# Substitutions in a minibinder against a WGR domain-containing protein

The target was a WGR domain-containing protein from Pseudomonadota.

Target sequence: MLKLYKLSDGGGQYWETWEEASGVHRVHWGELGTIGESRIVRSTLFSKAEAQIQKEIDSLVPIGFLPIEPEDHAILMIEYAIEGMGSESDLRKRHALEDRMNETLGWSGLGACDGGSIGSGTMEVCNFVVSFELAKRAIEADLAGTEFADYTRIYCEGADDESLSPERAPE

Starting binder sequence: DERRRFYLLVRGQGRLIEVDAASVREGGFFRRVRELAARFDVEFYPDSLSDAEVLEALREAYERRR

The predicted pose of the binder on its target:
Amino acid sequence: MLKLYKLSDGGGQYWETWEEASGVHRVHWGELGTIGESRIVRSTLFSKAEAQIQKEIDSLVPIGFLPIEPEDHAILMIEYAIEGMGSESDLRKRHALEDRMNETLGWSGLGACDGGSIGSGTMEVCNFVVSFELAKRAIEADLAGTEFADYTRIYCEGADDESLSPERAPE
Amino acid sequence: DERRRFYLLVRGQGRLIEVDAASVREGGFFRRVRELAARFDVEFYPDSLSDAEVLEALREAYERRR
Repeated sequence: MLKLYKLSDGGGQYWETWEEASGVHRVHWGELGTIGESRIVRSTLFSKAEAQIQKEIDSLVPIGFLPIEPEDHAILMIEYAIEGMGSESDLRKRHALEDRMNETLGWSGLGACDGGSIGSGTMEVCNFVVSFELAKRAIEADLAGTEFADYTRIYCEGADDESLSPERAPE
Repeated sequence: DERRRFYLLVRGQGRLIEVDAASVREGGFFRRVRELAARFDVEFYPDSLSDAEVLEALREAYERRR
């Protein structure tokens, strides 16, 4: 799996690829926070799928697409109130939300769910995202009207939500 | 399966943290573990826990005086 980004103030573009099955690769791209587009890449008589994908990567790097390091992601937390240390139904809800966040953030190029926590009156889902503000908006829109809409807050853990800055662009 | 989870009990906070093993390769797991272990008494569980085991670990941590 490889994810590349070309970031700008308040937005950007993503391009990613992964192997869905042996010899079957998906390429997925778009504007950050949108579903974007995808296609399947398979080997042909004249070109292996991996070579076709590498050719596309080679065309993206010169125009400013880069990987983003884990330490350059923002940690976005979605917090819920629970009673005491929680229940099995709380854990099932949190795990369902973790799966949902992987889908929502992944298909919009914004990031992925890292897991969560439970105890002491709260449970939280932890997400690594490339833009806190874009991810927060996407999550609020996705969760509205669902069983997950009762979060108490969505916040950036630690320092700020390290939006990507020019210092991380390639030289 | 690369979707294994890791579990950290934060005793002083009465809180159990689940981290996706995929984020270990991305460095997220080590970032969280290091930050938590620097500030709190953390017990690491190398094996997967069921929901019942998670709740039991939390009850034991909250009620015990170790």

All structures and binding outcomes came from computation, and none was measured.

(1) Arg11Gly was predicted to bind worse than the starting design, the first template. Binder Arg11 lay in a loop with no stable target contact, yet the candidate could not be placed reliably on the target. Glycine may have loosened the loop, but no lost contact explained the result.

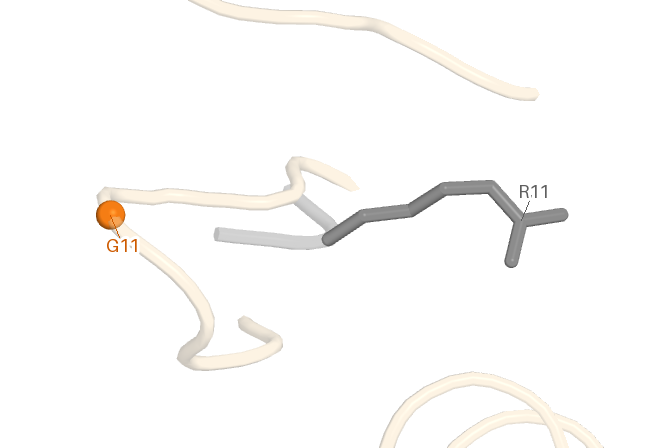
Arg11Gly overlaid on the template pose, with no target residue near enough to draw; close-ups show old side chains in gray, new ones in orange and target residues in blue. Dashes in these pictures mark polar contacts in a single prediction; the text counts only contacts that most of the models share.

(2) Val19Leu weakened predicted binding. Val19, in the binder's second strand, had only grazed target Asp114, and with leucine the binding mode became uncertain. Both neighbouring residues formed backbone hydrogen bonds with the target, so the larger side chain may have disturbed this strand pairing.

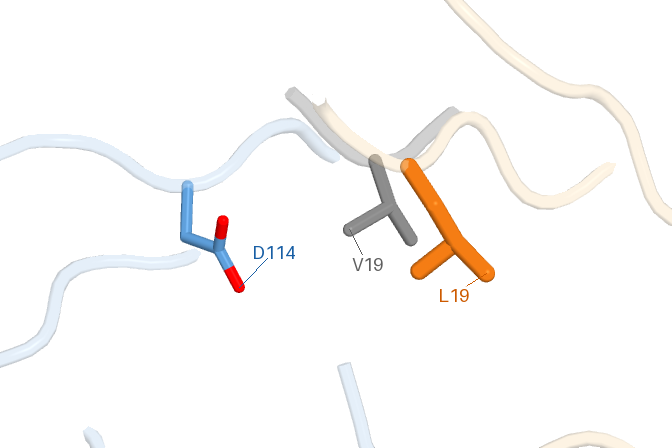
Val19Leu beside target Asp114.

(3) Asp20Pro/Arg31Leu came out ahead in the prediction, and the candidate became the template. In the second strand, Pro20 rested against target Asp114, replacing the backbone hydrogen bond made by Asp20. In the second helix, binder position 31 exchanged contact with target Ile75 for contact with Phe128. Proline may have stiffened the strand, and leucine suits an aromatic partner, but neither substitution was tested alone.

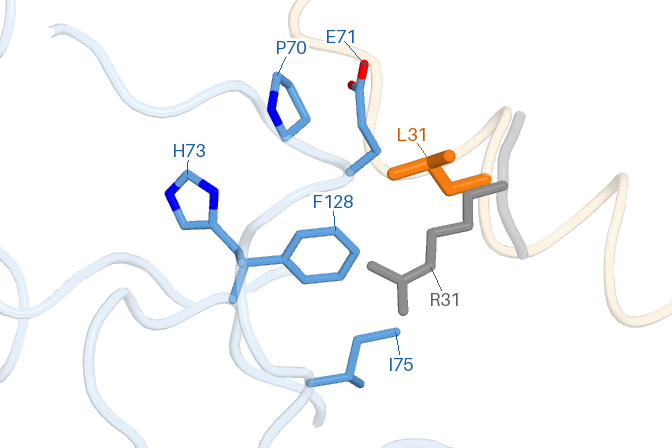
Arg31Leu with target Pro70, Glu71, His73, Ile75 and Phe128.

(4) Ser23Tyr/Arg59Leu was predicted to impair binding. Ser23, in the binder's first helix, had hydrogen-bonded to target Asp114, whereas tyrosine lay against target Phe128. Leu59, in the third helix, made fuller contact with target Met85 than arginine had. The binder shifted, and although its Ala21 gained a backbone hydrogen bond to Asp114, its Glu18 lost packing against target Arg94 and a hydrogen bond to His95. The new contacts apparently did not compensate.

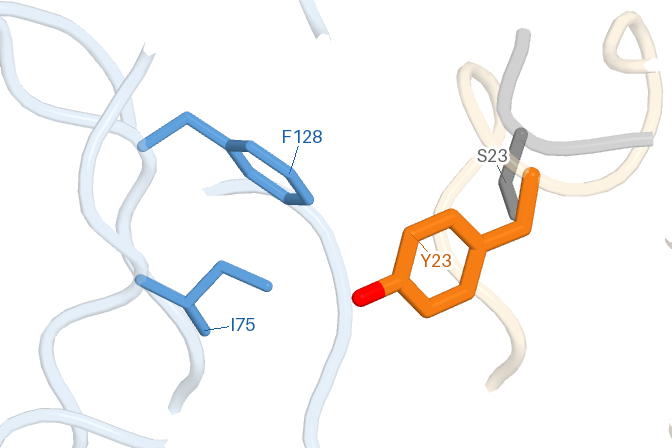
Ser23Tyr with target Ile75 and Phe128, the old binder overlaid on the new pose.

(5) Ser48Pro strengthened predicted binding and was carried forward. Neither residue at this binder loop position touched the target consistently, so contacts did not explain the gain. Proline restricts backbone motion and may have steadied the loop leading into the third helix.

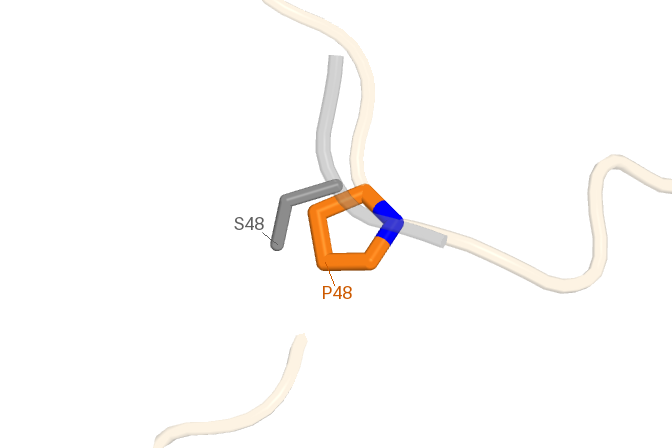
Ser48Pro, with no target residue near enough to draw.

(6) Asp51Phe came out behind in the prediction. Asp51, in the binder's third helix, had rested against target Leu91. Phenylalanine kept that contact and reached target Glu88, but binder Leu55 lost contact with target Ser87. The ring may have altered how the helix sat on this partly polar surface.

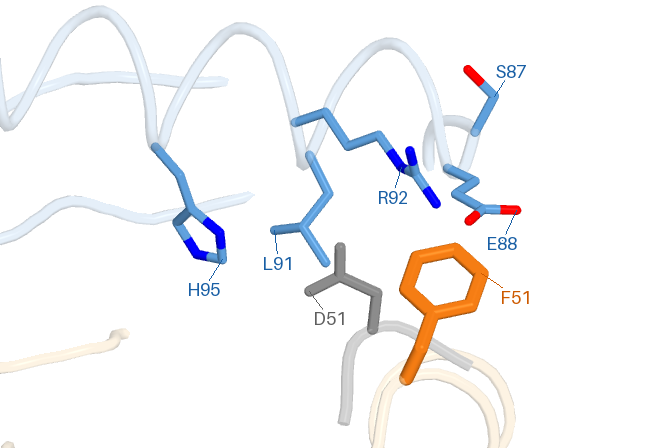
Asp51Phe with target Ser87, Glu88, Leu91, Arg92 and His95.

(7) With Ile17Val/Leu55Ala, predicted binding was much weaker. Valine preserved the second strand's contact with target Ser117, but alanine in the third helix lost all the contacts Leu55 had made with target Ser87, Glu88 and Leu91. The binder moved, and its Gly14 lost its backbone hydrogen bonding to target Ser120. Removal of the leucine seemed the likelier cause, although the substitutions were not separated.

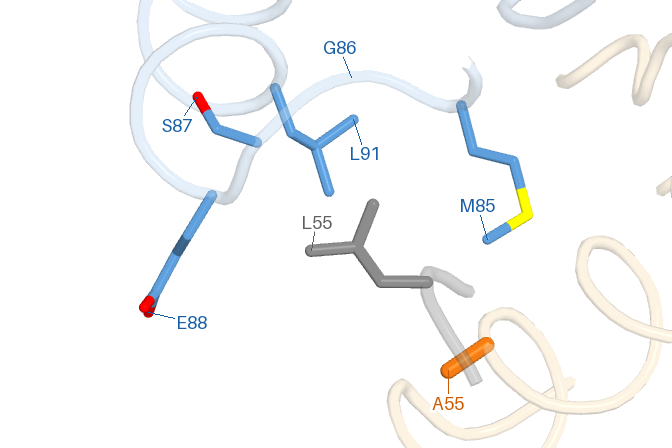
Leu55Ala with target Met85, Gly86, Ser87, Glu88 and Leu91.

(8) Val54Tyr was predicted to bind far worse. Val54, in the third helix, had touched target Leu91, and tyrosine added contact with target Ile118 and a hydrogen bond to Arg94. However, binder Leu55 and Arg59 lost their contacts with target Leu91 and Met85, respectively, and binder Gly14 lost its backbone pairing with Ser120. The ring was probably too large to fit without displacing its neighbours.

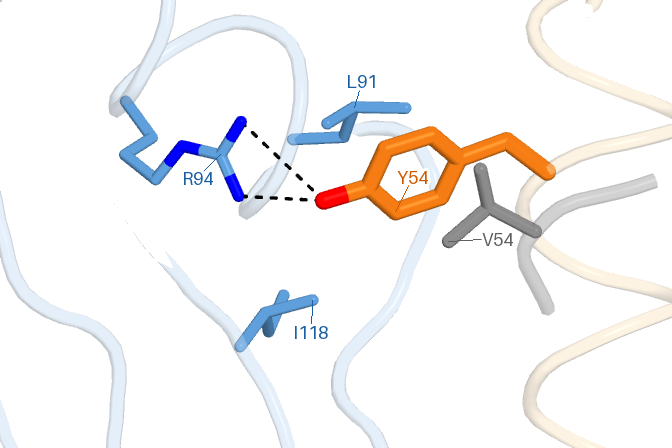
Val54Tyr with target Leu91, Arg94 and Ile118.

(9) Arg15Glu/Arg39Glu fell far behind the template in the prediction. Arg15, in the second strand, had hydrogen-bonded to target Ser117, Thr122 and the Gly119 backbone while lying along Ser117 and Ile118. Glutamate kept only the Ser117 interactions and brought a negative charge near target Glu124. The pose changed, and binder Gly14 lost its bonds to Ser120. Arg39, in the second helix, had merely brushed target Leu164 and Glu167, and Glu39 made no lasting contact, so the reversal at position 15 probably mattered more.

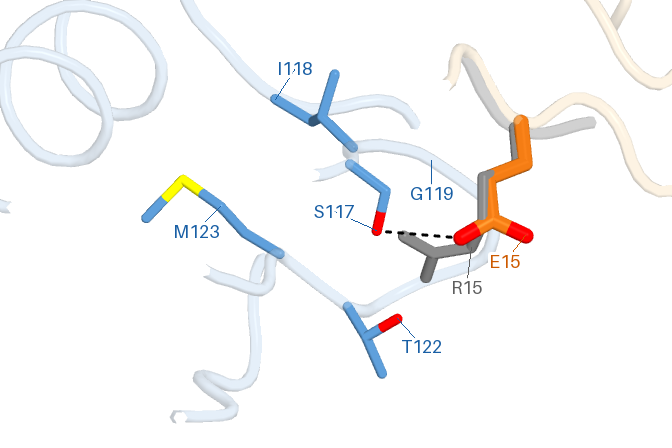
Arg15Glu with target Ser117, Ile118, Gly119, Thr122 and Met123.

(10) Leu55Asn gave weaker predicted binding. The leucine's packing against target Ser87, Glu88 and Leu91 gave way to a marginal contact with Met85. Binder Gly14 also lost its bonds to target Ser120, and Pro20 its contact with target Asp114. Together with the alanine candidate, this suggested that position 55 needed the reach and nonpolar surface of leucine.

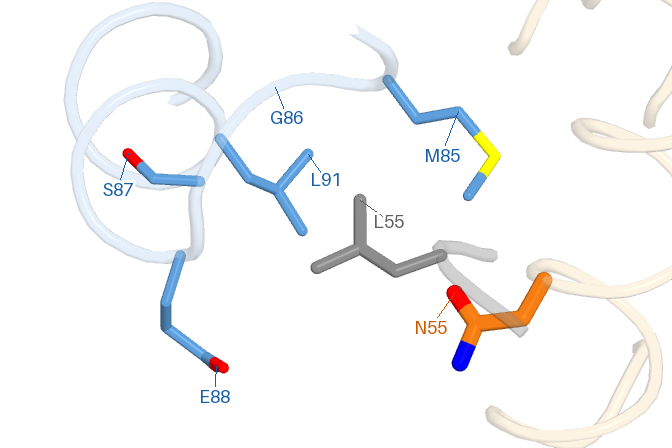
Leu55Asn with target Met85, Gly86, Ser87, Glu88 and Leu91.

(11) Gly14Leu/Glu35Phe was predicted to impair binding severely. Gly14, in the second strand, had bonded through its backbone to target Ser120, while Glu35, in the second helix, had scarcely reached target Leu164. The candidate had no dependable docked arrangement. A bulky residue at position 14 may have obstructed strand pairing, but an effect of Phe35 could not be excluded.

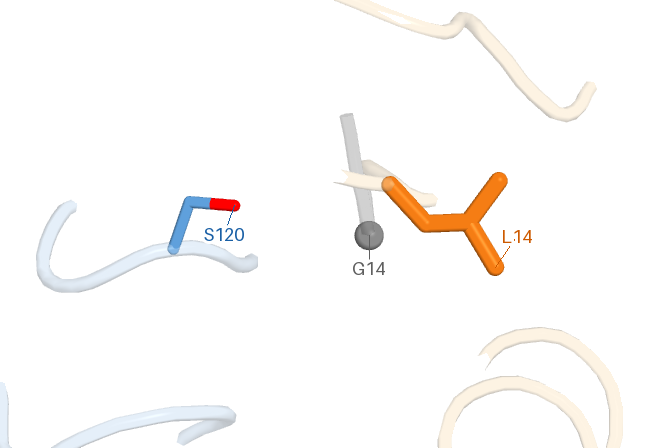
Gly14Leu beside target Ser120.

(12) Gly14Asn/Arg39Phe was predicted to bind worse. Asn14 retained the backbone hydrogen bonding to target Ser120, so that bonding did not strictly require glycine. Phe39 lacked the arginine's faint contacts with target Leu164 and Glu167, and binder Arg59 lost its packing against target Met85. These small changes did not reveal which substitution was responsible.

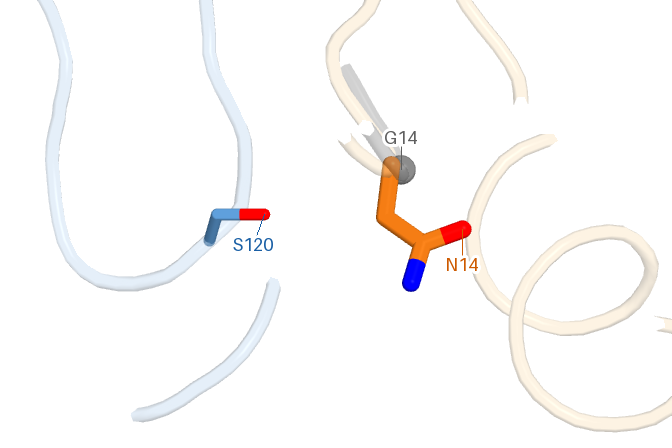
Gly14Asn beside target Ser120.

(13) Asp51Ser weakened predicted binding. Serine touched target Glu88 instead of Leu91, and binder Gly14 lost its hydrogen bonding to target Ser120. Since a smaller and a larger residue had both fallen behind, aspartate may have contributed more than size, perhaps by stabilizing the start of the third helix with its negative charge.

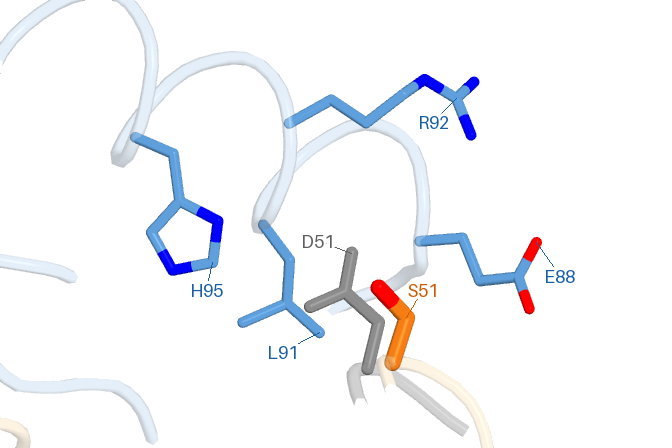
Asp51Ser with target Glu88, Leu91, Arg92 and His95.

(14) For Val19Asn/Arg59Leu, predicted binding was far weaker. In the template, Val19 had lightly touched target Asp114 and Arg59 had lain against target Met85, but the candidate's position on the target was unresolved. Val19Leu had caused the same uncertainty, whereas an earlier candidate containing Leu59 had docked. This pointed tentatively to valine, which favors strands, as a structural support.

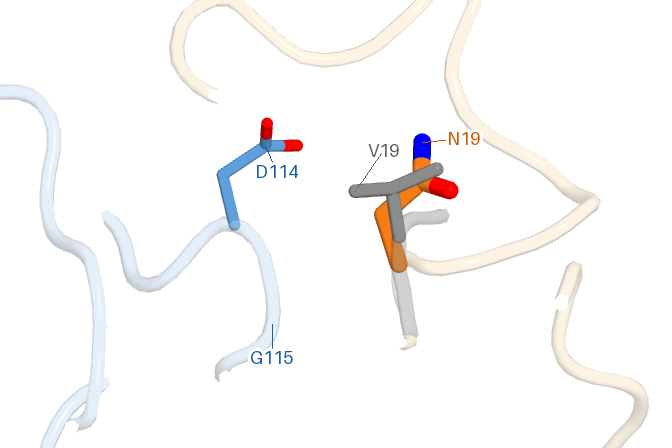
Val19Asn with target Asp114 and Gly115.

(15) Glu26Met left predicted binding essentially unchanged and was not retained. This position in the binder's first helix traded contact with target Pro70 for contact with His73 and Phe128. Methionine generally packs well against such rings, but the exchange brought no evident advantage here.

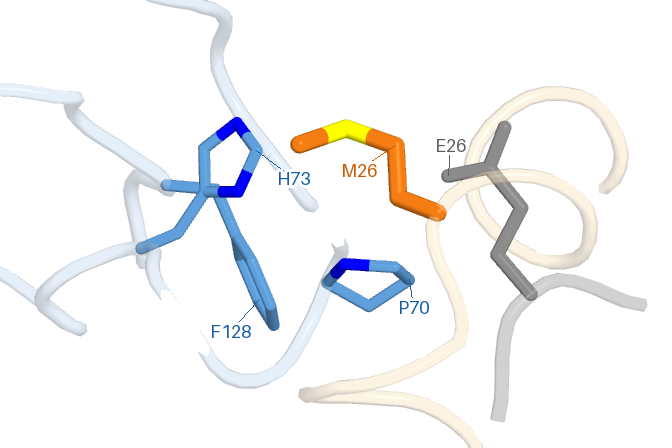
Glu26Met with target Pro70, His73 and Phe128.

(16) Tyr62Asp was predicted to improve binding and entered the template. Both residues, in the binder's third helix, touched target Met85, so that contact did not require a ring. Binder Glu18 was no longer close to the like-charged target Glu98, while binder Arg59 lost contact with Met85. Reduced repulsion may have helped, but the local contacts offered no clear explanation.

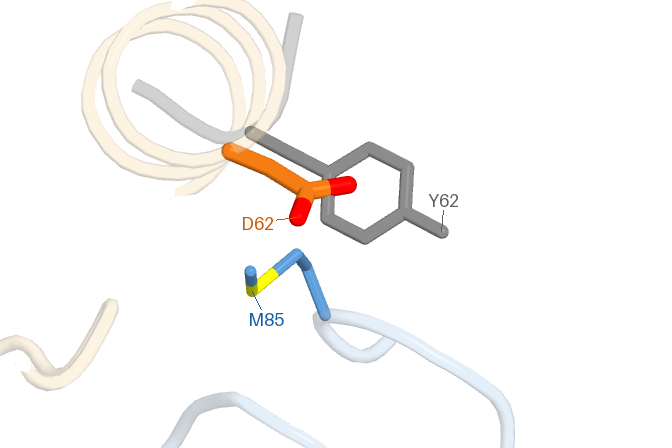
Tyr62Asp beside target Met85.

(17) Asp51Met came out behind the new template in the prediction. Like phenylalanine, methionine kept contact with target Leu91 and added Glu88, while binder Gly14 lost its backbone pairing with target Ser120. All three replacements at position 51 had removed a negative charge, consistent with a role for the aspartate that extra packing could not replace.

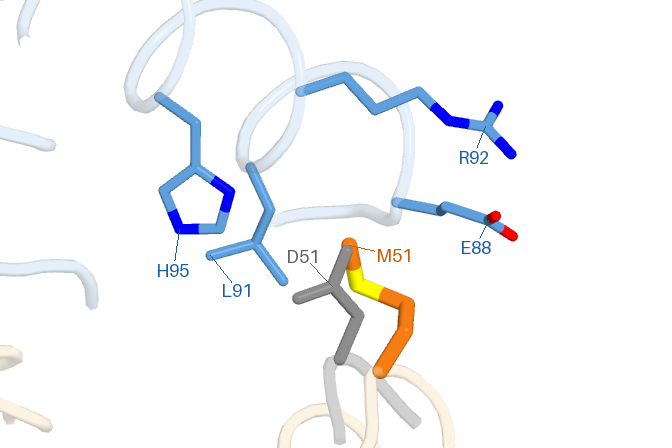
Asp51Met with target Glu88, Leu91, Arg92 and His95.

(18) Val54Phe made predicted binding much weaker. Phenylalanine reached target Ile118 as well as Leu91, but binder Gly14 lost its backbone pairing with target Ser120, and binder Glu18 its packing against target Arg94. The similar result with tyrosine implicated aromatic bulk rather than the hydroxyl group.

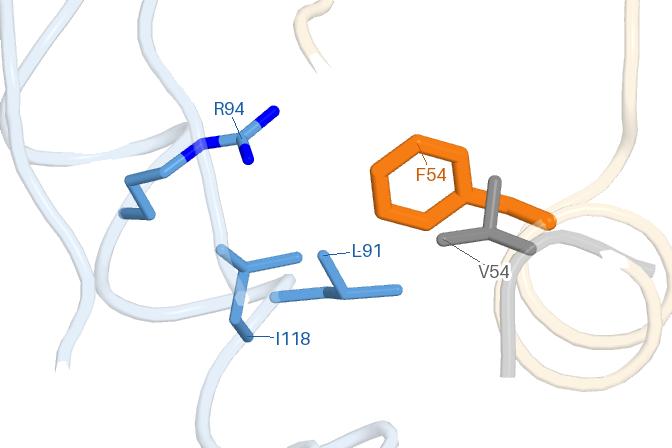
Val54Phe with target Leu91, Arg94 and Ile118.

The best design carried Asp20Pro/Arg31Leu/Ser48Pro/Tyr62Asp. It was predicted to bind far better than the starting design, and its interface was modelled with confidence.

Final binder sequence: DERRRFYLLVRGQGRLIEVPAASVREGGFFLRVRELAARFDVEFYPDPLSDAEVLEALREADERRR

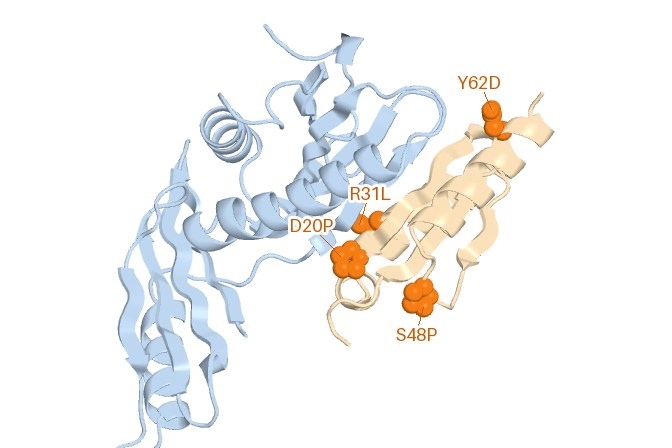
The final complex, with the target in pale blue, the binder in pale orange and the substituted side chains as orange spheres.

Overall, the predictions favored a binder whose second strand paired with the target backbone, joining binder Gly14, Leu16 and Glu18 to target Ser120, Ile118 and Gly116. Polar side chains surrounded this pairing: binder Arg15 bonded to target Ser117 and Thr122, Glu18 to Arg94 and His95, and Ser23 to Asp114. Binder Arg5 and Arg32 formed salt bridges with target Glu98 and Glu157. The third helix covered target Met85, Leu91 and Ile118, with binder Leu58 contributing, and fared best with aspartate at 51 and 62, compact valine at 54 and nonpolar leucine at 55.

The predictions also favored proline at binder position 48, and proline at 20 together with leucine at 31. They disfavored aromatic rings at 54, a shorter polar residue at 55, glycine at 11 and the tested replacements of Val19 and Asp51. Paired substitutions argued less directly against bulk at 14 or 23 and negative charge at 15. Preserving the strand pairing and the fit of the third helix generally served predicted binding better than adding contacts with larger side chains.